# Mutating a helical minibinder against a sugar fermentation stimulation protein homolog

The starting design was a 70-residue, three-helix minibinder that laid its first two helices against the sugar fermentation stimulation protein homolog of Alcanivorax borkumensis. All structures and binding outcomes here were computed, and none was measured.

Target sequence: MKFDPPLETVTLLRRYKRFMADVVRADGSEITVHCPNTGSMKNCVLGGPQQALISDSGNPKRKYRHTLEALQVAHGHWAGVNTARPNALVEEAVRAGQFPMLDSTSGVEREVKYGDSRFDLALGERADPHTFIEVKNVTLGPGPDDKDDGVIAFPDSVTERGQKHLQTLMDVVASGKRAVLFFCVQHSGATAARPADEIDARYGQLLREAIENGVEVLAWKSEVSAQCFRLKEPLPLDL

Starting binder: MSLEYRWLRSMVRIYARALRRAKPKNKRRLLERLIFYFGPLFEYVYRRTGDSRFVRRYRRFLAFYRRFRR

Computed backbone of the complex, before any changes:
């Protein structure tokens, strides 16, 4: 995913009301931007001024024309915090044949219904996919006072929706299809990924159960810069 | 060691553990994932490092799979 023009570098002042953030531009002007992130953003929003990257929708009719895309976090790393980006990143990489275990030659579909749920991606024909993919944005890294061990975790808060997604993934496997949980790790310091058992113990338990039932789990590190976001390399999983 | 090698080691460990714990109906599926998705990557690692442990682990899983299918 290339940004042309590149993302604008700004200073984050504060995040508030879950979906808004105030930033200062290079010319000193202050603006409010949209923050489309459903998590706590733990260890991403650090409480003081931070370097950030914003995108411009180019739509003058939007009340908040700009969107928060990335934050400079502890130890000088960058985290991609727009939870709307991971699906497109994974789709782009799947269509390019980047994942040897995922067959994109039979088709790639977005937002595919399964019962009363909707998966982010599916492989094969929309009417009868052979593989369903759920994508998670993974950004919980070491805080400022933590050792920089490169371990990035999910979730950053208790996630009943994520727990339900794991159950649905197991239902897909039980029906004879493939189910994949894809951790899109948008943290430039990442060297491994894990479940955050200390934050959502039930999510971690369900994840391990899902793997035992045949749900597949992948983690890939993203490049996070003003010029592009791109899935680059696989990450070991600490389970 | 590269992230690719560390990734392969982690996936082998995860699926080997899952295979030991899985109900019989899920063991075939888990073993097939090890064979079809990660087998060629085990051979790749051996060719680049000379570390035969990855090839031997793959061959052990393949032998188990052949017996399991019976």
């Amino acid at each position: 995913m290339k940004f042309d023009p590149p993302l604008e570098t700004v200073t984050l002042l504060r995040r508030y009301k879950r979906f808004m953030a105030d930033v200062v531009r290079a010319d000193g002007s202050e603006i409010t931007v949209h923050c489309p992130n459903t998590g706590s953003m733990k260890n991403c929003v650090l409480g003081g001024p931070q370097q950030a990257l914003i995108s411009d929708s180019g739509n003058p009719k939007r009340k908040y024309r700009h969107t928060l895309e990335a934050l400079q976090v502890a130890h000088g790393h960058w985290a991609g915090v727009n939870t709307a980006r991971p699906n497109a990143l994974v789709e782009e990489a799947v269509r390019a044949g980047q994942f040897p275990m995922l067959d994109s030659t039979s088709g790639v579909e977005r937002e595919v219904k399964y019962g009363d749920s909707r998966f982010d991606l599916a492989l094969g024909e929309r009417a009868d996919p052979h593989t369903f993919i759920e994508v998670k944005n993974v950004t919980l890294g070491p805080g400022p006072d933590d050792k920089d061990d490169g371990v990035i975790a999910f979730p950053d808060s208790v996630t009943e929706r994520g727990q339900k997604h794991l159950q649905t993934l197991m239902d897909v496997v039980a029906s004879g299809k493939r189910a994949v949980l894809f951790f899109c790790v948008q943290h430039s310091g990442a060297t491994a990924a894990r479940p955050a058992d200390e934050i959502d113990a039930r999510y971690g338990q369900l994840l391990r159960e899902a793997i035992e039932n045949g749900v597949e789990v992948l983690a890939w590190k993203s490049e996070v810069s003003a010029q592009c976001f791109r899935l680059k390399e696989p990450l070991p999983l600490d389970l | 060691m590269s992230l690719e090698y560390r990734w392969l080691r982690s996936m082998v460990r995860i699926y080997a553990r899952a295979l030991r714990r899985a109900k019989p109906k899920n063991k075939r599926r888990l073993l097939e994932r090890l064979i079809f998705y990660f087998g060629p990557l085990f051979e790749y690692v051996y060719r680049r490092t000379g570390d035969s442990r990855f090839v031997r682990r793959y061959r052990r899983f393949l032998a188990f799979y052949r017996r399991f299918r019976r």

Helix 1 followed the target's C-terminal stretch. Binder W7 rested on target M101 and P234–P236, R6 and S10 hydrogen-bonded to the target backbone, and I14 met target I211, L237 and L239. On helix 2, R33 formed a salt bridge with target E216. Below, residues numbered up to 70 are the binder's, and higher numbers are the target's.

## M11->Q/F36->Q/P40->L

With these mutations, predicted binding improved greatly. M11 had only grazed the target, whereas the Q11 amide hydrogen-bonded to the V217 backbone. Positions 36 and 40, previously unengaged, now reached M101 and P100, respectively. Removing proline may also have steadied helix 2, though no mutation could be credited alone. This mutant became the reference, the design on which later mutants were built and judged.

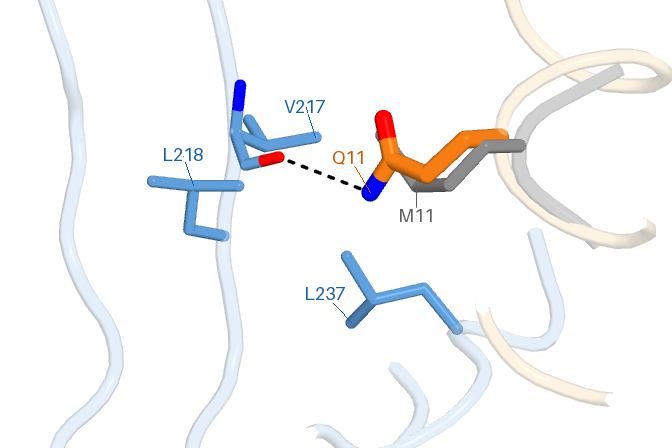
M11->Q beside target V217, L218 and L237, with the old side chain gray, the new one orange and target residues blue. Throughout, dashed lines are the polar contacts of just the one model drawn; some don't hold up in repeat predictions, and the text doesn't count them.

## Q11->M/I14->Q/R29->M/Q36->F

Introduced into the reference, this set produced no net change in predicted binding and was not kept. The hydrogen bonds from positions 10 and 11 disappeared, while K23 bonded to N213 and R33 to the G214 backbone, perhaps compensating. Reverting positions 11 and 36 without a net cost hinted that L40 mattered in the earlier gain.

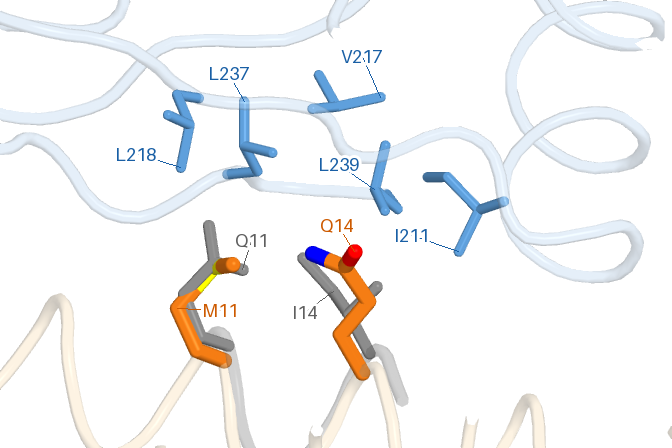
I14->Q and Q11->M with target I211, V217, L237 and L239.

## W7->Y/D51->S/S52->R

For this mutant, modelled association was on par with the reference, which stayed. Y7 exchanged M101 and W220 for L218 but still covered P234–P236, suggesting that a smaller ring could serve. Positions 51 and 52 remained off the interface.

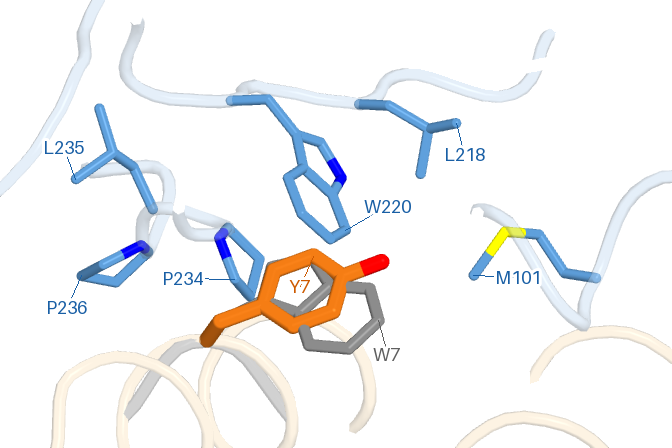
W7->Y with target M101, L218, W220 and P234–P236.

## L3->F/W7->F/Y15->K

Against the reference, these mutations were predicted to leave binding unchanged, and they were dropped. F3 kept leucine's partners, and F7 occupied much of tryptophan's hydrophobic patch. Y15's bond to the V217 backbone and R33's salt bridge were lost, possibly offset by new R29 bonds to the V173 and N213 backbones.

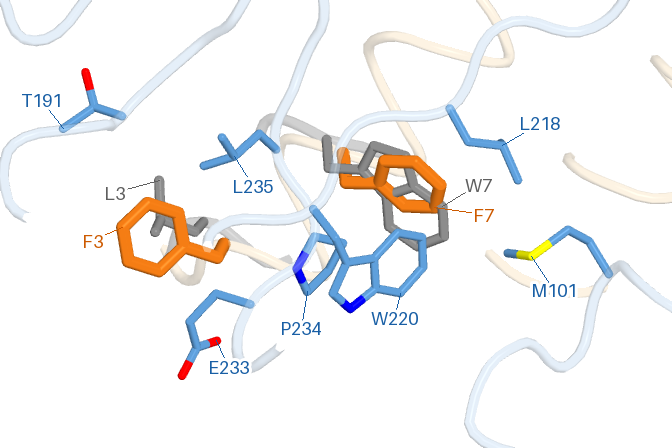
W7->F and L3->F with target M101, T191, W220 and E233–L235.

## E4->V/R6->G/R33->N

Our model estimated that this combination diminished binding, so the reference stood. V4 still touched P234, but G6 lost the bond to the T191 backbone, and neutral N33 could not form the E216 salt bridge. Losing either arginine could have been responsible, as could glycine's poor fit in a helix.

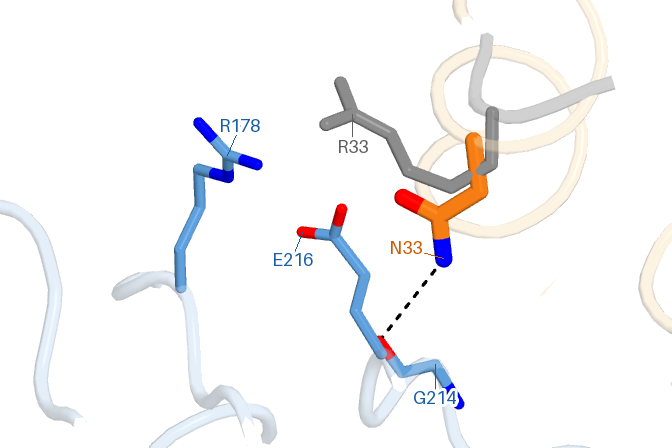
R33->N with target R178, G214 and E216.

## W7->F/Y37->I/L40->R

This mutant's computed affinity was lower than the reference's, and it was set aside. F7, I37 and the unchanged Q36 all lost touch with M101, while R40 brought a charge to the nonpolar P100–M101 pair. Since F7 had been tolerated earlier, the helix 2 mutations seemed the likelier cause.

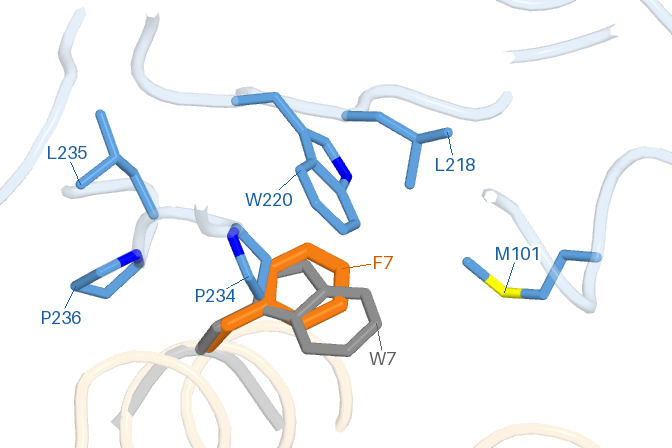
W7->F with target M101, L218, W220 and P234–P236.

## E32->A/F38->K/E43->L/R69->S

Predicted binding was unaffected by these mutations, and none was retained. The mutated positions made no lasting target contact before or after. Elsewhere, R29 and Q36 gained bonds to the target backbone without evident benefit.

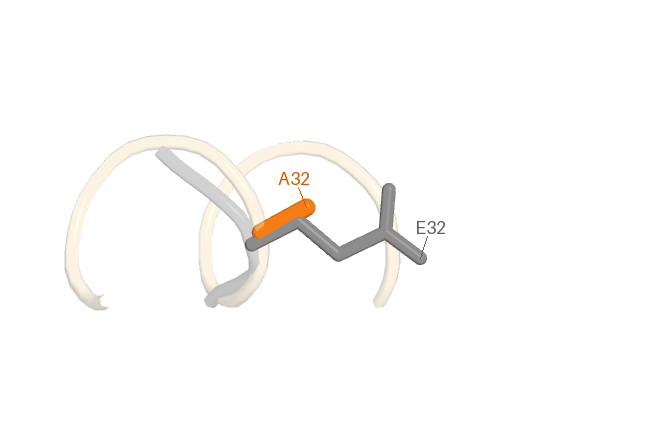
E32->A, with no target residue near enough to draw.

## E4->M/W7->M/R17->L/A22->Y

Placed in the reference, this set produced a loss in modelled binding and was discarded. The methionines preserved most of the earlier packing, but L17 could not replace arginine's bond to the L239 backbone. R6 also released T191, and I14 and A18 left I211. A new K25 salt bridge with E209 apparently fell short of compensating.

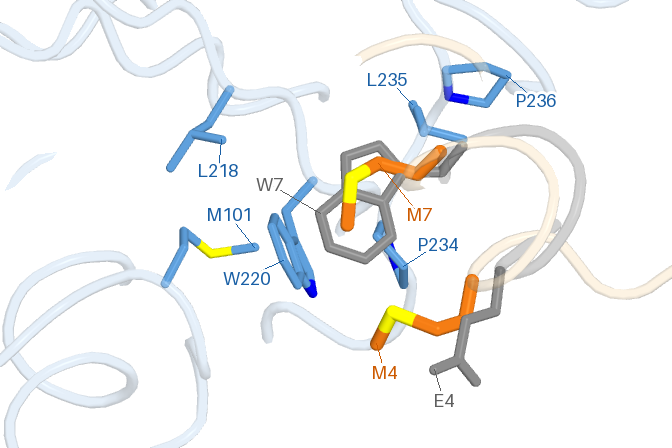
W7->M and E4->M with target M101, W220 and P234–P236.

## S10->Y/A18->W/R29->V/R33->D

For the binder carrying these mutations, predicted association was strongly disfavored, and the reference stayed. The binder adopted another pose, with Y10 at I211 and L239, W18 at M101 and L218, and D33 out of contact. The large rings probably did not fit where small residues had sat, and aspartate may have been repelled by E216.

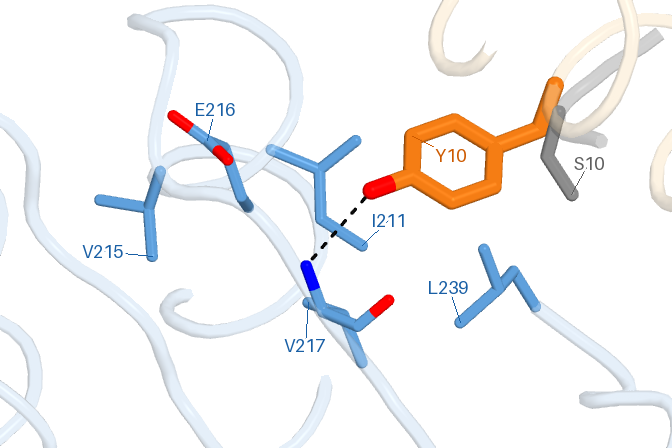
S10->Y with target I211, V217 and L239, the old binder laid onto the new pose.

## W7->M/Q11->W/A22->S/R29->L

These mutations were predicted to leave the binder no better or poorer, and were not carried forward. M7 held M101, P234 and L235. W11 traded glutamine's hydrogen bond for packing against I211, V217 and L237, which may have balanced the loss of I211 by I14 and A18. S22 and L29 only skimmed the target.

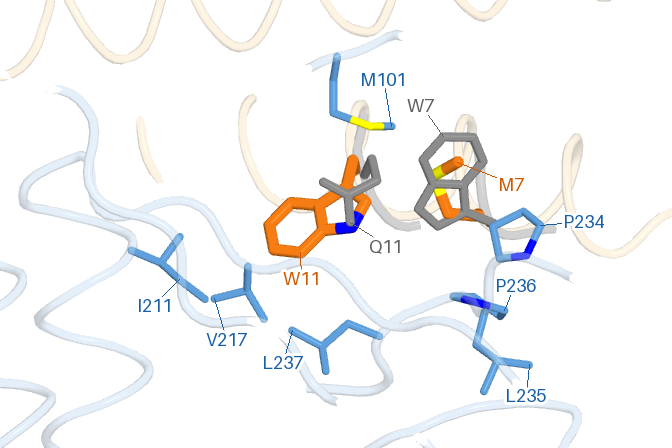
W7->M and Q11->W with target M101, I211, V217 and P234–L237.

## W7->M/S10->Y/Q11->F

Our model estimated that this trio sharply diminished binding, and it was dropped. No reliable pose emerged, so contacts could not explain the result. M7 and an aromatic residue at 11 had just been tolerated, which cast suspicion on Y10.

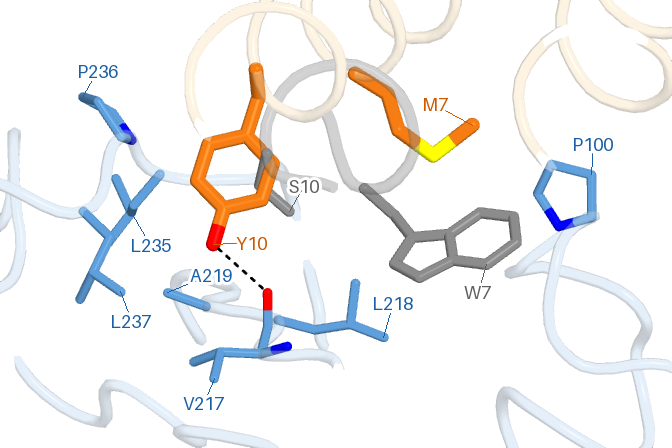
W7->M and S10->Y with target P100, V217 and L235–L237, the old binder laid onto the new pose.

## L3->H/W7->F/R13->N/R29->L

Computed affinity appeared the same as for the reference, which was retained. H3 lay against E233 and P234, F7 covered the hydrophobic patch, and L29 met G214. N13 lost arginine's bond to the L237 backbone, perhaps balanced by new backbone bonds from N26 to E212 and Q36 to M101.

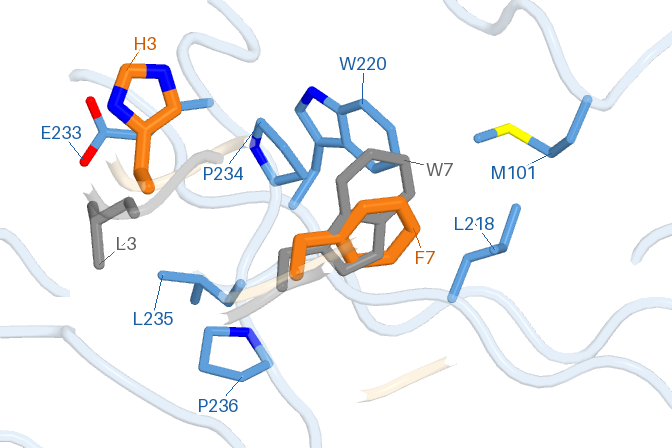
W7->F and L3->H with target M101, L218, W220, E233 and P234.

## W7->V/I14->T/A18->Y

Here predicted binding suffered greatly, and the mutant was discarded. The short V7 no longer reached M101 or W220, and T14 merely brushed I211 and L239. Y18 kept alanine's partners with far more bulk, while L3 and R6 lost T191. Helix 1 probably sat less snugly.

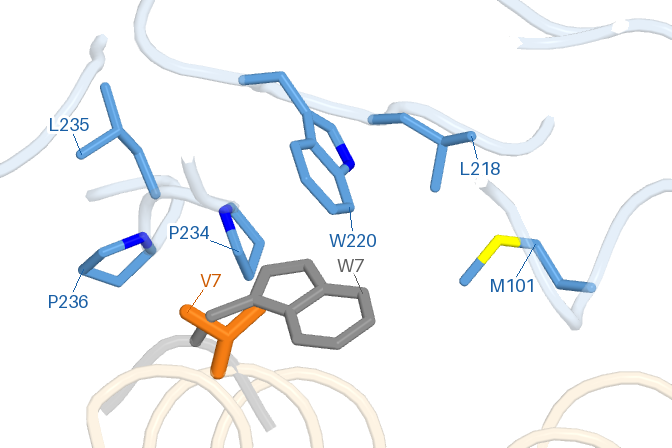
W7->V with target M101, W220 and P234–P236.

## W7->L/N26->H/Q36->W

Introduced into the reference, these mutations produced a large loss in predicted binding and were not kept. H26 preserved the bond to N213, but L7 left L235 and P236 for P100, and W36 extended to R178. L3 and R6 again lost T191, suggesting that the start of helix 1 had been displaced.

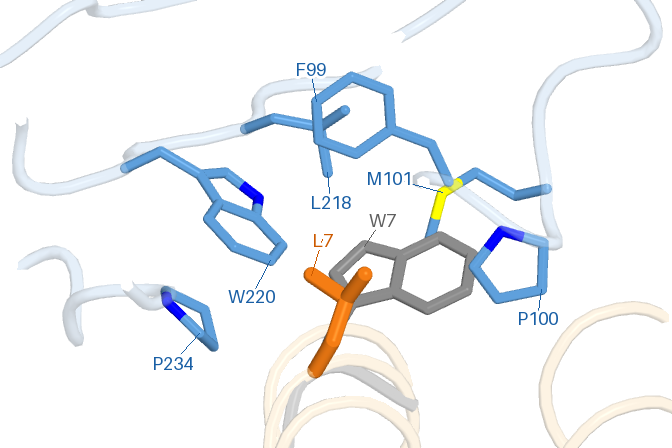
W7->L with target P100, M101, W220 and P234, the old binder laid onto the new pose.

## W7->M/V55->K/Y58->A

For this mutant, modelled association was favored, and it became the new reference. M7 held M101, P234 and L235 but gave up W220 and P236. Q36 gained a bond to the M101 backbone, and L40 also reached M101. Similar changes had appeared in an earlier neutral M7 mutant, so contacts did not explain the gain. K55 and A58, off the interface on helix 3, may have acted through the binder's fold.

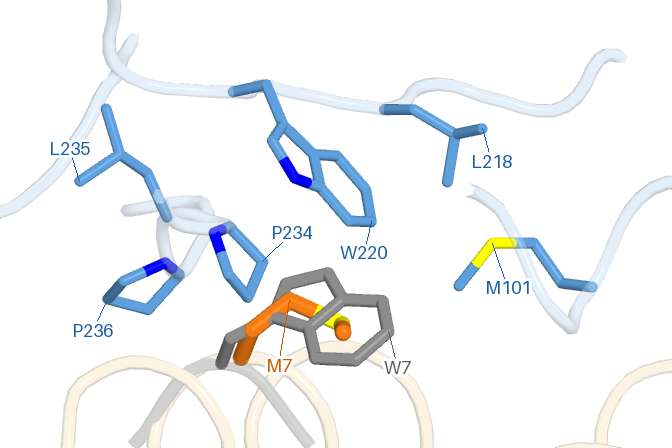
W7->M with target M101, W220 and P234–P236.

## M7->F/S10->M/Q36->F

Against the new reference, this set was predicted to leave binding unchanged, and it was not adopted. F7 added L218 and W220, while M10 and F36 packed on the target but forfeited hydrogen bonds to the L237 and M101 backbones. Extra nonpolar contact seemed to offset the lost bonds.

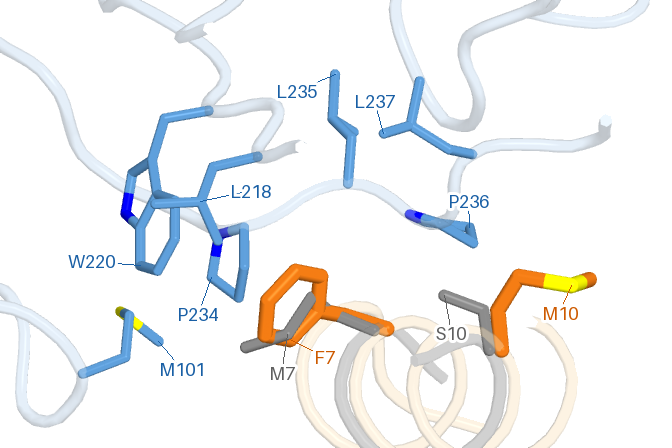
M7->F and S10->M with target M101, L218, W220 and P234–L237.

## Y15->K/L30->S/L40->F

Our model estimated that these mutations greatly diminished binding, so the reference stood. The pose shifted: K15 paired with E216, but S30 lost E212, L3 left T191 and L235, and E4 left P234. F40 kept leucine's partners. K15 had been tolerated before, so the smaller S30 or bulkier F40 may have upset the fit.

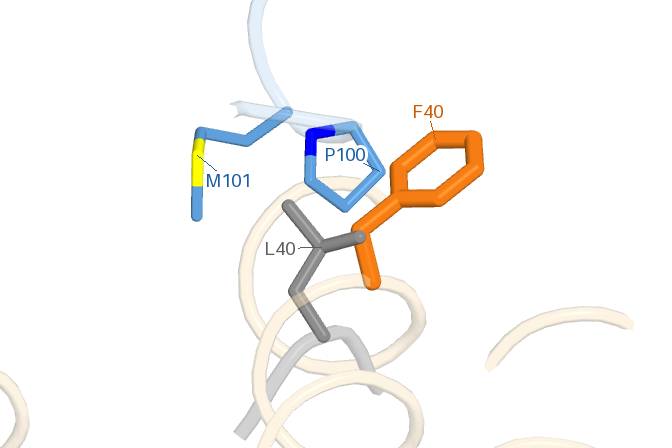
L40->F with target P100 and M101, the old binder laid onto the new pose.

## K23->A/S52->E/R57->L/F68->L

This mutant's predicted affinity appeared slightly higher, and it became the reference. None of these loop and helix 3 positions engaged the target before or after, leaving the small gain unexplained by contacts.

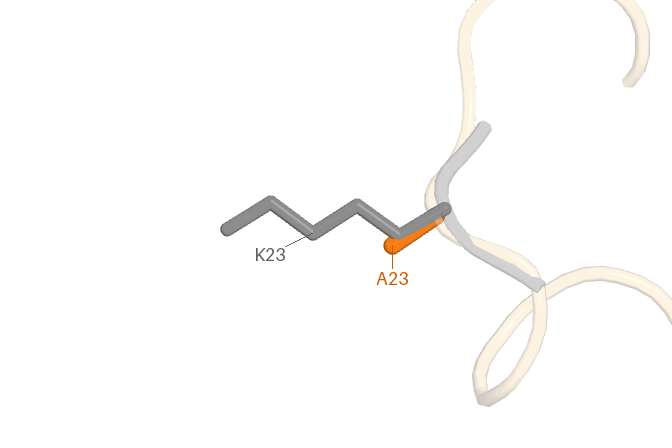
K23->A, with no target residue near enough to draw.

## The final design and what the target wants

The best design combined M11->Q/F36->Q/P40->L, W7->M/V55->K/Y58->A and K23->A/S52->E/R57->L/F68->L. It was predicted to bind far better than the start, with a confidently modelled interface.

Final binder: MSLEYRMLRSQVRIYARALRRAAPKNKRRLLERLIQYFGLLFEYVYRRTGDERFKRLARRFLAFYRRLRR

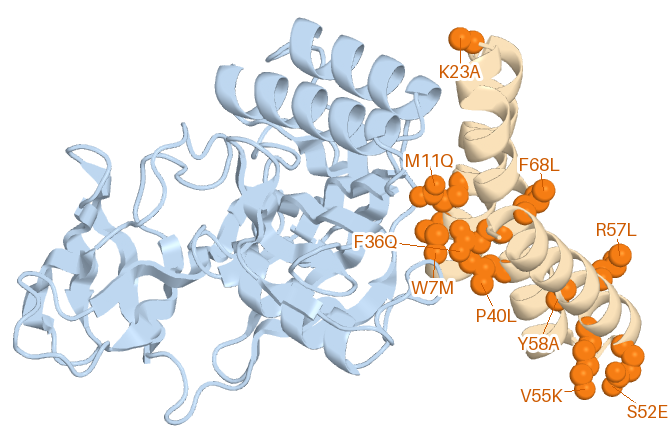
The final complex, with the target pale blue, the binder pale orange and side chains that differ from the start as orange spheres.

On helix 1, the predictions favored nonpolar anchors: methionine or an aromatic residue at 7 against target P234 and L235, and isoleucine at 14 against I211, L237 and L239. Around them, they favored polar side chains that bonded to exposed target backbone, with R6 at T191, S10 and R13 at L237, Q11 at V217 and R17 at L239. The bonds from 10, 11 and 13 appeared replaceable.

On helix 2, they favored leucine at 30 against E212, arginine at 33 opposite E216, and Q36, Y37 and L40 over the P100–M101 loop, with phenylalanine also tolerated at 36.

They disfavored mutants with large rings at 10 or 18, valine or leucine at 7, arginine or phenylalanine at 40, or arginine removed from 6, 17 or 33. Because every mutant carried several mutations, these preferences remained inferences about individual positions.